User: The target is Sensors of blue-light using FAD, from Microlunatus.

Target sequence: MVFQLAYGSVASRSLDRDALLALLRQSRSNNTERGVTGMLLCSEGRFFQLLEGSRAEVLDLFATIAEDPRHHAVTTLAERHRLLRQFPSWTMAFRDLVTEPIAEPGYTALFDEALEKAPWAAVALLDRMRPSGPNGWPTVHPNRVLGLP

Starting antibody, numbered sequentially along each chain: VH: QVQLPESGPRLVKPSETLSLTCSVSGESISNPNSLWTWIRQHPGKGLEWIGNIYYSGITNYSPSLKTRLTISIDTSKNQFYLRLNSATAADTAVYYCARITAEEIDPEGTEKLTAVWGQGTTVTVSS VL: DIVMTQSPLSLPVTPGEPASISCRSSQSLLDIEGNNFLDWYLQKPGQSPQLLIYLASNRASGVPDRFSGSGSGTYFTLKISRVEAEDVGVYYCMQNFSDSYTFGQGTKVEIK

Predicted starting complex, target first:
């Protein structure tokens, strides 16, 4: 069993590419230390993030994330358990929906509804996300796409 | 037609390392929806879970074996491995590898679980 | 860790009659969403184990509908509505609620 926590937040200021890469690097380091995997979706300074792993480590990590001054309005959208990790190869998978939109119908609407604190939409968004899905979800580590090691 | 043959020495001396290979054929081991698992069965007894690994290298180990146990994966060879240090007679068993897969089958996120097991290999720990 | 206790450990059966196996866990396997993290396996004589039931009540692909799982929390049941000769073997419950998986002791089902 794997505990999943999905949350939404808003960037405290506009993130350029370097700021985003620094955020991703730090998140991946923190996640690695705790055996946490997950993903981050962003669109125009709004974040939807999934954390998965042991309940204790996910909740402890989330408490730290909630205090990060780089974002605000941090809101838990969903908590659940799953049989297996959804993103086992990713300490943090990443996708910017502005630059790399998802072609699957209704995906953007689910993102918007999830961030408006609709728990059903957050769960529906999680259930549509699979790393090997036909929706163009990356099968390559985001570091390689962004030019990171 | 996924197949999971186990291989390795059938006889291991006490205090030595028990090492097994699971060779995956019929699909890629780099499946994000799959969990690569070791299970054993002692003579005339039930099943015991040893541990598992995702293709990324993330592992979970049985607490009773954790201090002696290493599970590893080589995606380029389509294989995953069991290494159990300091073997004793209590480690005599049939060893199975298995693939556990969870897939979503509907928009509501219902999961379907499948399991494929190897044929098993007997390992005896004896002088 | 979570201890899984099966009953009975030996179950002689007559073909065509029903059979029932129980499994008890030392702690609840129920999550906040109402899922029970319990599986049932069958090991037929001379074969590797095969999955029968997952999440307490879902039949795996190819498993006949004479097999059914039920229960919640700490108490679970596998039922065979009409036992067939091919159903002989050892039945195991297994929990995957924690980070480590544990099996019950097994229930040997055999023809009288």
């Amino acid at each position: 069993m794997v505990f999943q926590l999905a949350y939404g937040s808003v960037a405290s200021r506009s993130l350029d590419r370097d700021a985003l890469l620094a955020l991703l690097r730090q998140s991946r380091s923190n996640n690695t230390e705790r055996g946490v995997t997950g993903m981050l979706l962003c669109s125009e300074g709004r974040f939807f993030q999934l954390l998965e792993g042991s309940r204790a480590e996910v909740l402890d990590l989330f408490a730290t994330i909630a205090e990060d001054p780089r974002h605000h309005a941090v809101t838990t959208l969903a908590e659940r358990h799953r049989l297996l990790r959804q993103f086992p190869s990713w300490t943090m998978a990443f996708r910017d929906l502005v630059t790399e939109p998802i072609a699957e119908p209704g995906y953007t609407a689910l993102f918007d509804e999830a961030l408006e604190k609709a728990p059903w939409a957050a769960v529906a968004l999680l259930d549509r996300m699979r790393p090997s899905g036909p929706n163009g979800w990356p099968t390559v580590h985001p570091n390689r796409v962004l030019g990171l090691p | 037609q996924v197949q999971l043959p186990e291989s390795g020495p059938r006889l291991v001396k006490p205090s030595e390392t028990l090492s097994l290979t699971c060779s995956v054929s019929g699909e890629s081991i780099s499946n994000p929806n799959s969990l690569w698992t070791w299970i054993r069965q002692h003579p005339g007894k039930g099943l015991e879970w040893i541990g598992n690994i995702y293709y990324s290298g993330i592992t979970n180990y049985s607490p009773s074996l954790k201090t002696r146990l290493t599970i590893s994966i080589d995606t380029s060879k389509n294989q995953f491995y069991l290494r159990l240090n300091s073997a004793t007679a209590a480690d005599t068993a049939v060893y199975y590898c298995a693939r556990i897969t969870a897939e979503e089958i509907d928009p509501e996120g219902t999961e379907k679980l499948t399991a494929v097991w190897g044929q098993g290999t007997t390992v005896t720990v004896s002088s | 860790d979570i201890v899984m206790t099966q009953s009975p450990l030996s179950l002689p059966v007559t073909p065509g009659e029903p059979a029932s196996i129980s499994c008890r866990s030392s702690q609840s396997l129920l999550d906040i969403e109402g899922n029970n993290f319990l599986d049932w396996y069958l090991q037929k004589p001379g074969q590797s184990p095969q999955l029968l039931i997952y999440l307490a009540s879902n039949r795996a692909s190819g498993v006949p509908d004479r097999f059914s799982g039920s229960g919640s929390g700490t108490y679970f049941t596998l039922k065979i509505s009409r036992v067939e000769a091919e159903d002989v073997g050892v039945y195991y419950c297994m929990q995957n609620f924690s980070d480590s998986y544990t099996f019950g002791q097994g229930t040997k089902v055999e023809i009288k």

Model: All structures and binding outcomes here are computational predictions, and none comes from an assay.

User: Is there any binding benefit from VL Leu55 to Val?

Model: No benefit and no harm are predicted. Leu55, in CDR-L2, rests against target Leu83, and the shorter valine still reaches it. Either side chain seems able to supply this hydrophobic contact. The starting design remains the template, meaning the best design so far.

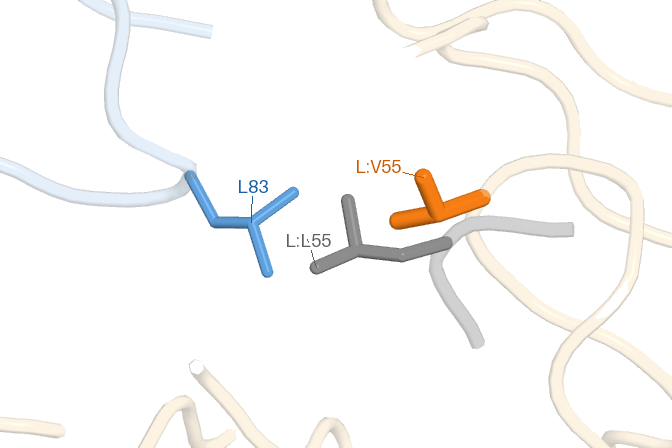
VL Leu55 to Val beside target Leu83, with the old side chain gray, the new one orange and the target blue. Throughout, dashed lines are the polar contacts of just the one model drawn; a bond that most other predictions lack is treated as absent in the text.

User: True or false: a variant with VH Tyr54 to Asn, Tyr55 to Leu and Gly109 to Leu, plus VL Asp31 to Glu, would outperform the template.

Model: False, it is predicted to underperform. In the template's CDR-H2, Tyr54 lies against target Arg85 and Pro88 and hydrogen-bonds to the Arg85 backbone, while Tyr55 hydrogen-bonds to target Ser89. The backbone of VH Gly109 bonds to target Arg82, and VL Asp31 to target His81. The variant has no reliable modelled pose, so its contacts are unknown. Losing the broad tyrosine rings could matter, but no single mutation can be blamed.

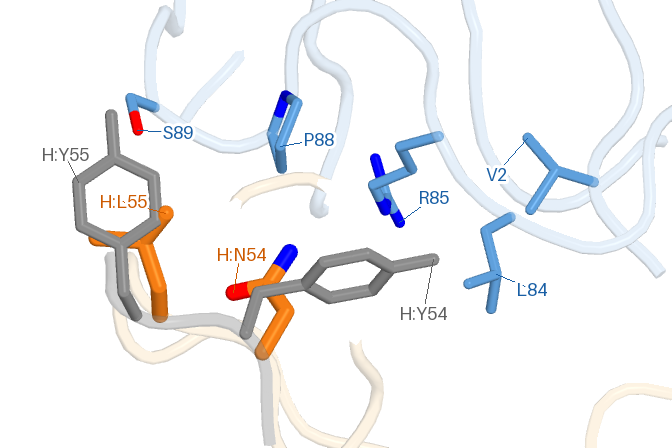
VH Tyr54 to Asn and Tyr55 to Leu, with target Arg85, Pro88 and Ser89.

User: Estimate whether VH Tyr54 to Ile, Tyr55 to His and Glu111 to Ile, with VL Asn96 to Tyr, improves, impairs or maintains binding.

Model: It likely impairs binding, by a large predicted margin. Besides replacing both tyrosines, this removes the CDR-H3 carboxylate of Glu111, which forms a salt bridge with target Arg82. Isoleucine cannot pair with a charge. Asn96, in CDR-L3, bonds to target Met1 backbone to backbone, which a tyrosine could in principle also do. The variant cannot be placed with confidence, and the individual effects stay unresolved.

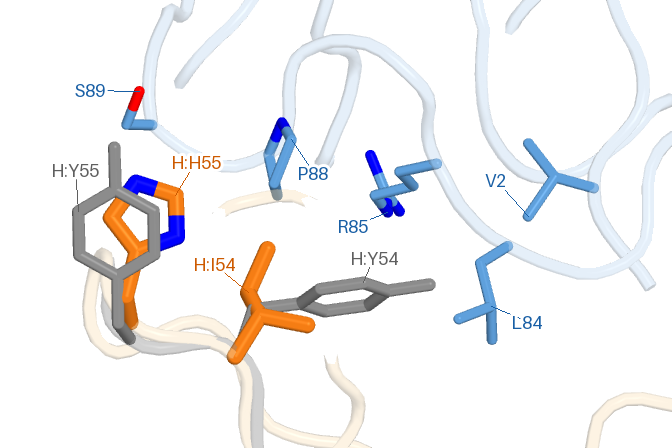
VH Tyr54 to Ile and Tyr55 to His, laid onto the template's pose near target Arg85, Pro88 and Ser89.

User: Is the VH Ser56 to Glu variant predicted to be an improvement on the template?

Model: No, a step backward. Ser56, in CDR-H2, hydrogen-bonds to the backbone of target Pro88 and sits against Ser89. No dependable pose emerges with glutamate. A plausible reading is that this close approach to the target's loop suits a short hydroxyl side chain, whereas glutamate is longer and cannot donate a hydrogen bond to a backbone carbonyl.

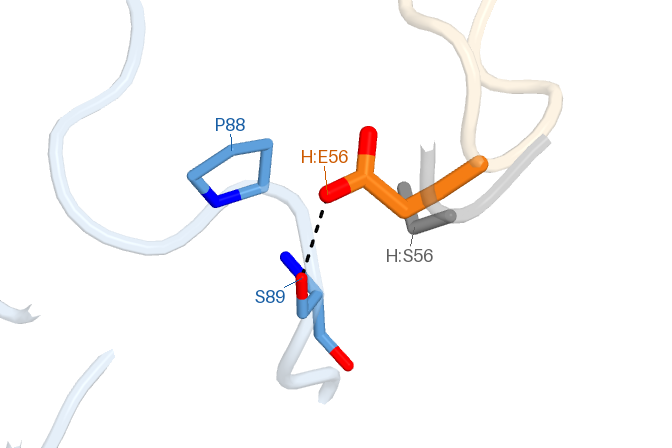
VH Ser56 to Glu, with target Pro88 and Ser89.

User: Will the target be bound less tightly after VH Pro32 to Val and Ala102 to Pro, with VL Phe97 to Tyr and Tyr101 to Val?

Model: Yes, much less tightly, by prediction. In the template, VH Pro32 in CDR-H1 meets target Pro88 and Pro131, and VH Ala102 in CDR-H3 nestles against target Leu83 and Leu84. VL Phe97 leans on target Met1, which VL Tyr101 only grazes. Removing one proline and adding another could reshape both VH loops, but with an uncertain pose and simultaneous mutations, that is conjecture.

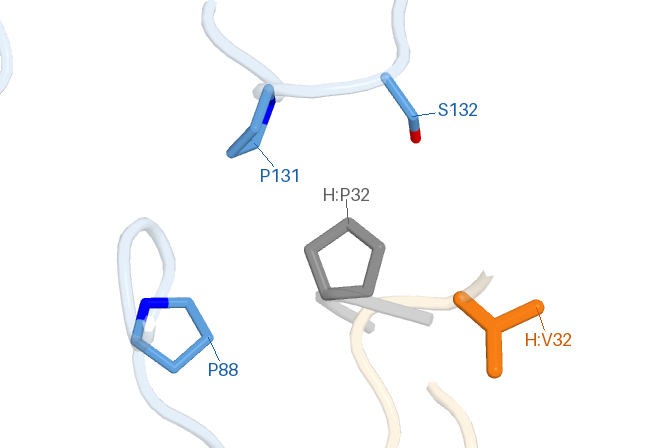
VH Pro32 to Val, laid onto the template's pose near target Pro88 and Pro131.

User: I'm deciding whether to order a variant with VH Ser56 to Gln and Glu111 to Asp, plus VL Phe97 to Leu and Tyr101 to Trp. Does it bind better or worse than the template?

Model: Worse; predicted binding drops. Aspartate keeps the charge of Glu111 but is shorter, so it may struggle to reach both target Arg82 and the Leu83 backbone as glutamate does. Glutamine adds bulk beside target Pro88, and the VL mutations alter the side chains near target Met1. There is no trustworthy pose to show which of these matters.

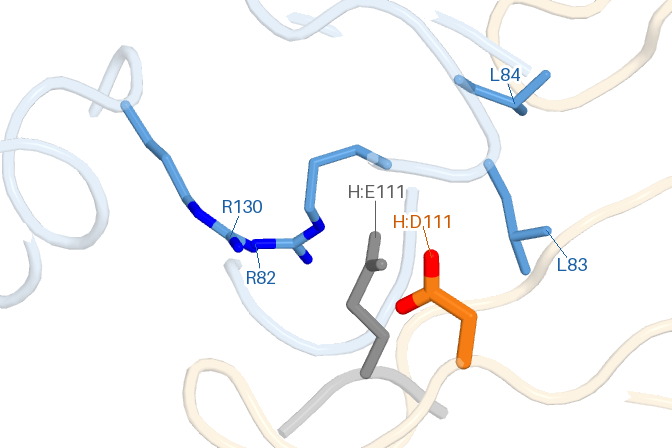
VH Glu111 to Asp, with target Arg82, Leu83 and Leu84.

User: Does VH Ser56 to Asn bring any binding benefit?

Model: None. It is a large predicted liability, and the pose is again uncertain. Asparagine can donate a hydrogen bond, so that ability alone seems insufficient to replace serine's bond to the target Pro88 backbone. Together with the glutamate result, this suggests that serine's small size and geometry matter. The contacts don't explain why asparagine costs more than glutamate.

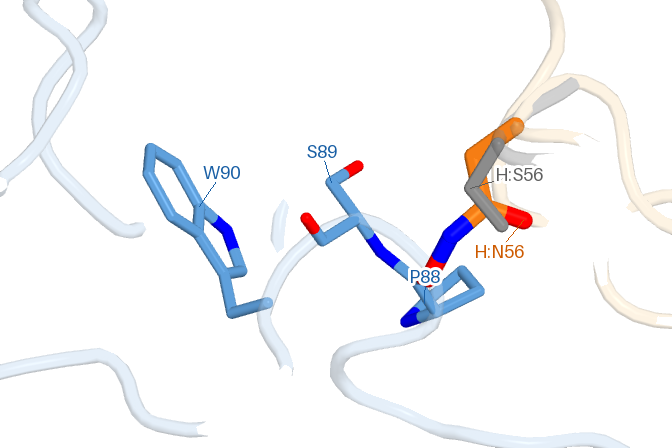
VH Ser56 to Asn, with target Pro88, Ser89 and Trp90.

User: True or false: VH Asn33 to Val and Tyr54 to Leu, with VL Leu55 to Tyr and Phe97 to Leu, would beat the template.

Model: False, the variant is predicted to fall far short. In the template, VH Asn33 only brushes target Leu84. Leucine at VH 54 lacks the hydroxyl and flat ring that tyrosine offers target Arg85 and Pro88. The VL mutations put a larger residue by target Leu83 and a smaller one by Met1. No convincing pose results. Every variant replacing Tyr54 has fared worse, though always with other mutations present.

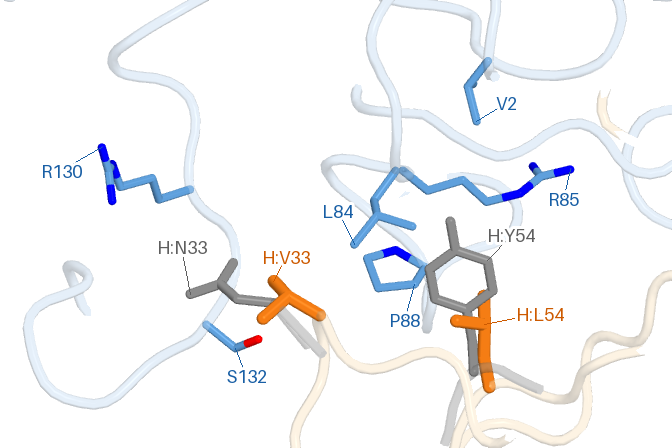
VH Tyr54 to Leu and Asn33 to Val, with target Leu84, Arg85 and Pro88.

User: What is your estimate for VH Glu111 to Leu: does it improve, impair or maintain binding?

Model: It likely impairs binding, and the predicted loss is large. Glu111 lies along target Arg82 and Leu83, pairing with the arginine's charge and hydrogen-bonding to the leucine's backbone. A leucine in its place offers similar bulk but neither polar interaction, and yields no reliable pose. Since this mutation comes alone, it points to a need for the carboxylate, probably at glutamate's reach.

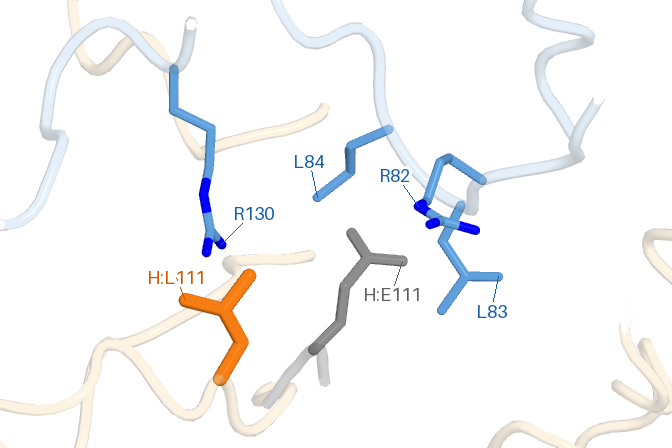
VH Glu111 to Leu, with target Arg82, Leu83 and Leu84.

User: Would VH Glu104 to Tyr be an improvement on the template?

Model: No, the two are predicted to be roughly equal. Glu104, in CDR-H3, forms salt bridges with target Arg82 and Arg130 but also sits near the like charge of target Asp127. Tyrosine makes no lasting contact, while neighbouring VH Ile105 now settles against Asp127 and Arg130. VH Gly109 and Glu111 lose their hydrogen bond and salt bridge to Arg82, and VH Ala102 loses touch with target Leu84.

New packing and relief from repulsion may offset those losses. The tie also hints that Glu111 contributes more than its salt bridge. The template stays unchanged.

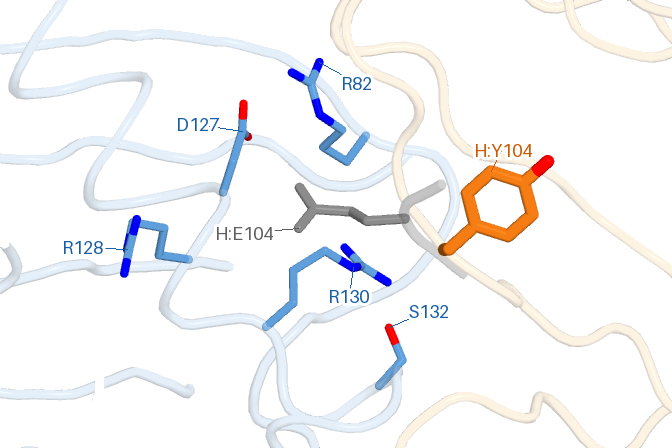
VH Glu104 to Tyr, with target Arg82, Asp127 and Arg130.

User: Will the target be held less tightly after VL Asp31 to Ser?

Model: No, it is predicted to be held more tightly. Asp31, in CDR-L1, touches and hydrogen-bonds to target His81. Serine keeps the touch and gives up the bond, but its neighbours gain: VL Ile32 now rests on His81, and VL Glu33 hydrogen-bonds to both its side chain and its backbone. The smaller, neutral residue may let the loop fit more closely around the histidine. This variant becomes the template.

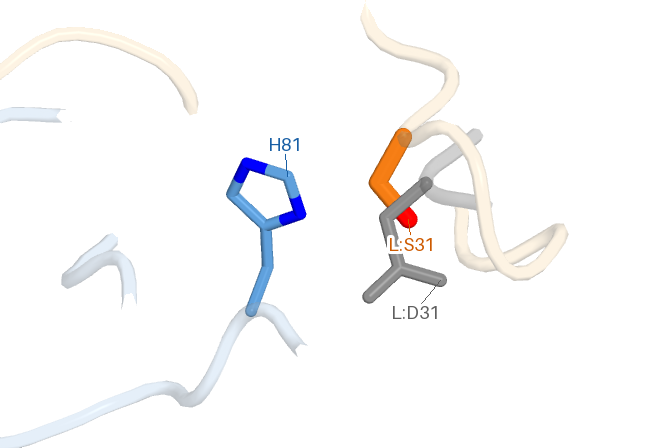
VL Asp31 to Ser, with target His81.

User: Suppose I order VL Glu33 to Asp on that template. Does it bind better or worse?

Model: Neither, predicted binding is about the same. Aspartate still lies against target Arg80 and bonds to the His81 backbone, but loses glutamate's packing and hydrogen bond with the His81 side chain. The retained contacts may be enough. The template keeps Glu33.

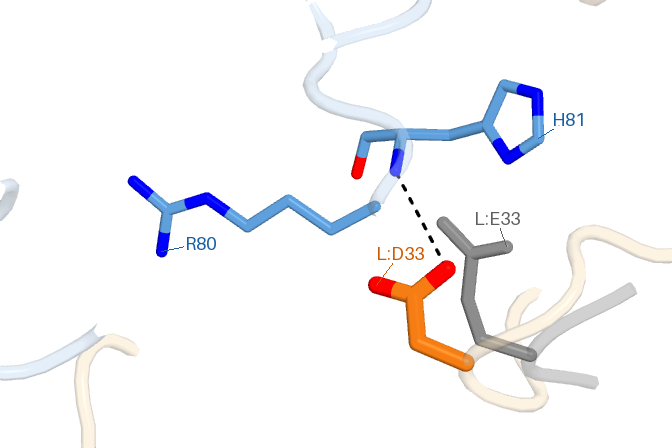
VL Glu33 to Asp, with target Arg80 and His81.

User: Is there any benefit from VH Ser28 to Val, Tyr55 to Lys and Ser56 to Trp, with VL Glu33 to Met?

Model: None. The combination is a severe predicted liability, with no settled pose. VH Ser28 has no stable target contact in the template. Lysine removes the aromatic ring beside target Ser89, and methionine cannot reproduce Glu33's hydrogen bonds to target His81. Tryptophan at VH 56 fits the pattern of larger residues faring poorly there, though its own share is unknown.

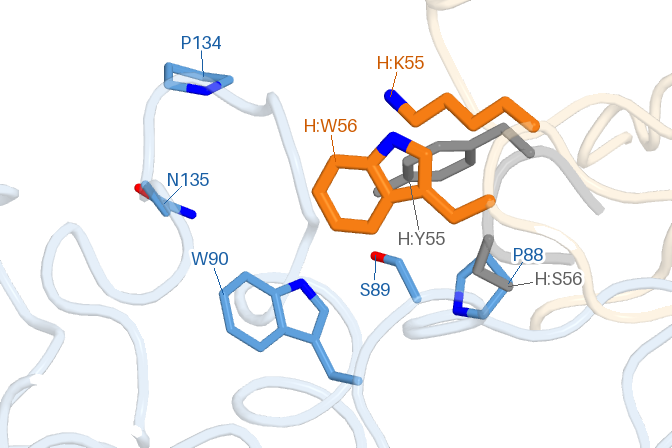
VH Ser56 to Trp and Tyr55 to Lys, with target Pro88, Ser89 and Trp90.

User: True or false: VH Lys112 to Glu, with VL Glu33 to Asp, Asn35 to Lys and Tyr101 to Arg, would outperform the template.

Model: True, it is predicted to outperform it. VL Lys35, in CDR-L1, hydrogen-bonds to the target His81 backbone, where asparagine had no steady contact. VL Asp33 this time keeps all of glutamate's contacts with target Arg80 and His81. VL Arg101 just skims target Leu83 and Leu84, where the template's tyrosine makes no persistent contact.

VH 112 stays clear of the target as either residue, though a negative charge might suit this arginine-rich surface. Lys35 is a plausible contributor, but nothing isolates it, and Asp33 alone was neutral. The whole set is carried forward.

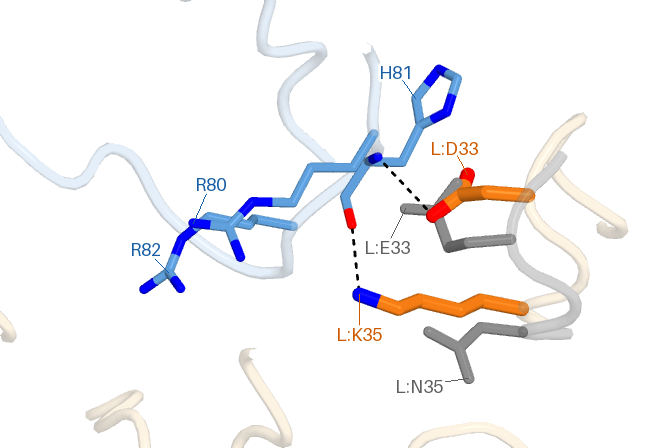
VL Glu33 to Asp and Asn35 to Lys, with target Arg80, His81 and Arg82.

User: Which design is best overall?

Model: That last variant, which combines VH Glu112 with VL Ser31, Asp33, Lys35 and Arg101. It is predicted to bind far better than the starting antibody, with moderate confidence in the modelled interface.

Final sequences: VH: QVQLPESGPRLVKPSETLSLTCSVSGESISNPNSLWTWIRQHPGKGLEWIGNIYYSGITNYSPSLKTRLTISIDTSKNQFYLRLNSATAADTAVYYCARITAEEIDPEGTEELTAVWGQGTTVTVSS VL: DIVMTQSPLSLPVTPGEPASISCRSSQSLLSIDGKNFLDWYLQKPGQSPQLLIYLASNRASGVPDRFSGSGSGTYFTLKISRVEAEDVGVYYCMQNFSDSRTFGQGTKVEIK

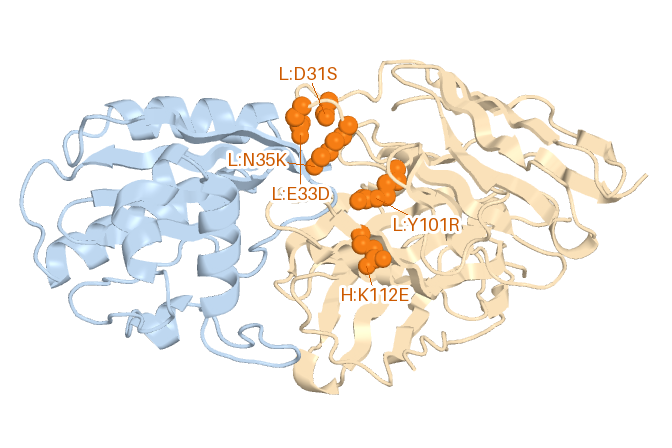
The final complex, with the target pale blue, the antibody pale orange and the side chains that differ from the start as orange spheres.

User: What does this target want from a binder?

Model: The predictions favor a binder that follows the target from the strand at Arg80 to Arg82 into the loop from Leu83 to Ser89, satisfying its backbone along the way.

At target His81, they favor a small, neutral VL Ser31, with Asp or Glu at VL 33 and possibly Lys at VL 35 as hydrogen-bond partners. Target Arg82 and the Leu83 backbone suit VH Glu111. VH Glu104 pairs with target Arg80 and Arg82 in the final model, but appears replaceable.

Target Leu83 and Leu84 take hydrophobic contacts from VH Leu35, Ala102 and Leu113 and from VL Phe37 and Leu55, where valine also serves. Target Met1 meets VL Phe37, Phe97 and the Asn96 backbone. Along target Arg85 to Ser89, the predictions favor VH Ser56 and, less certainly, the tyrosines at VH 54 and 55.

They most clearly argue against enlarging VH Ser56 or making VH Glu111 hydrophobic. Replacing several established contact residues at once also fares consistently worse.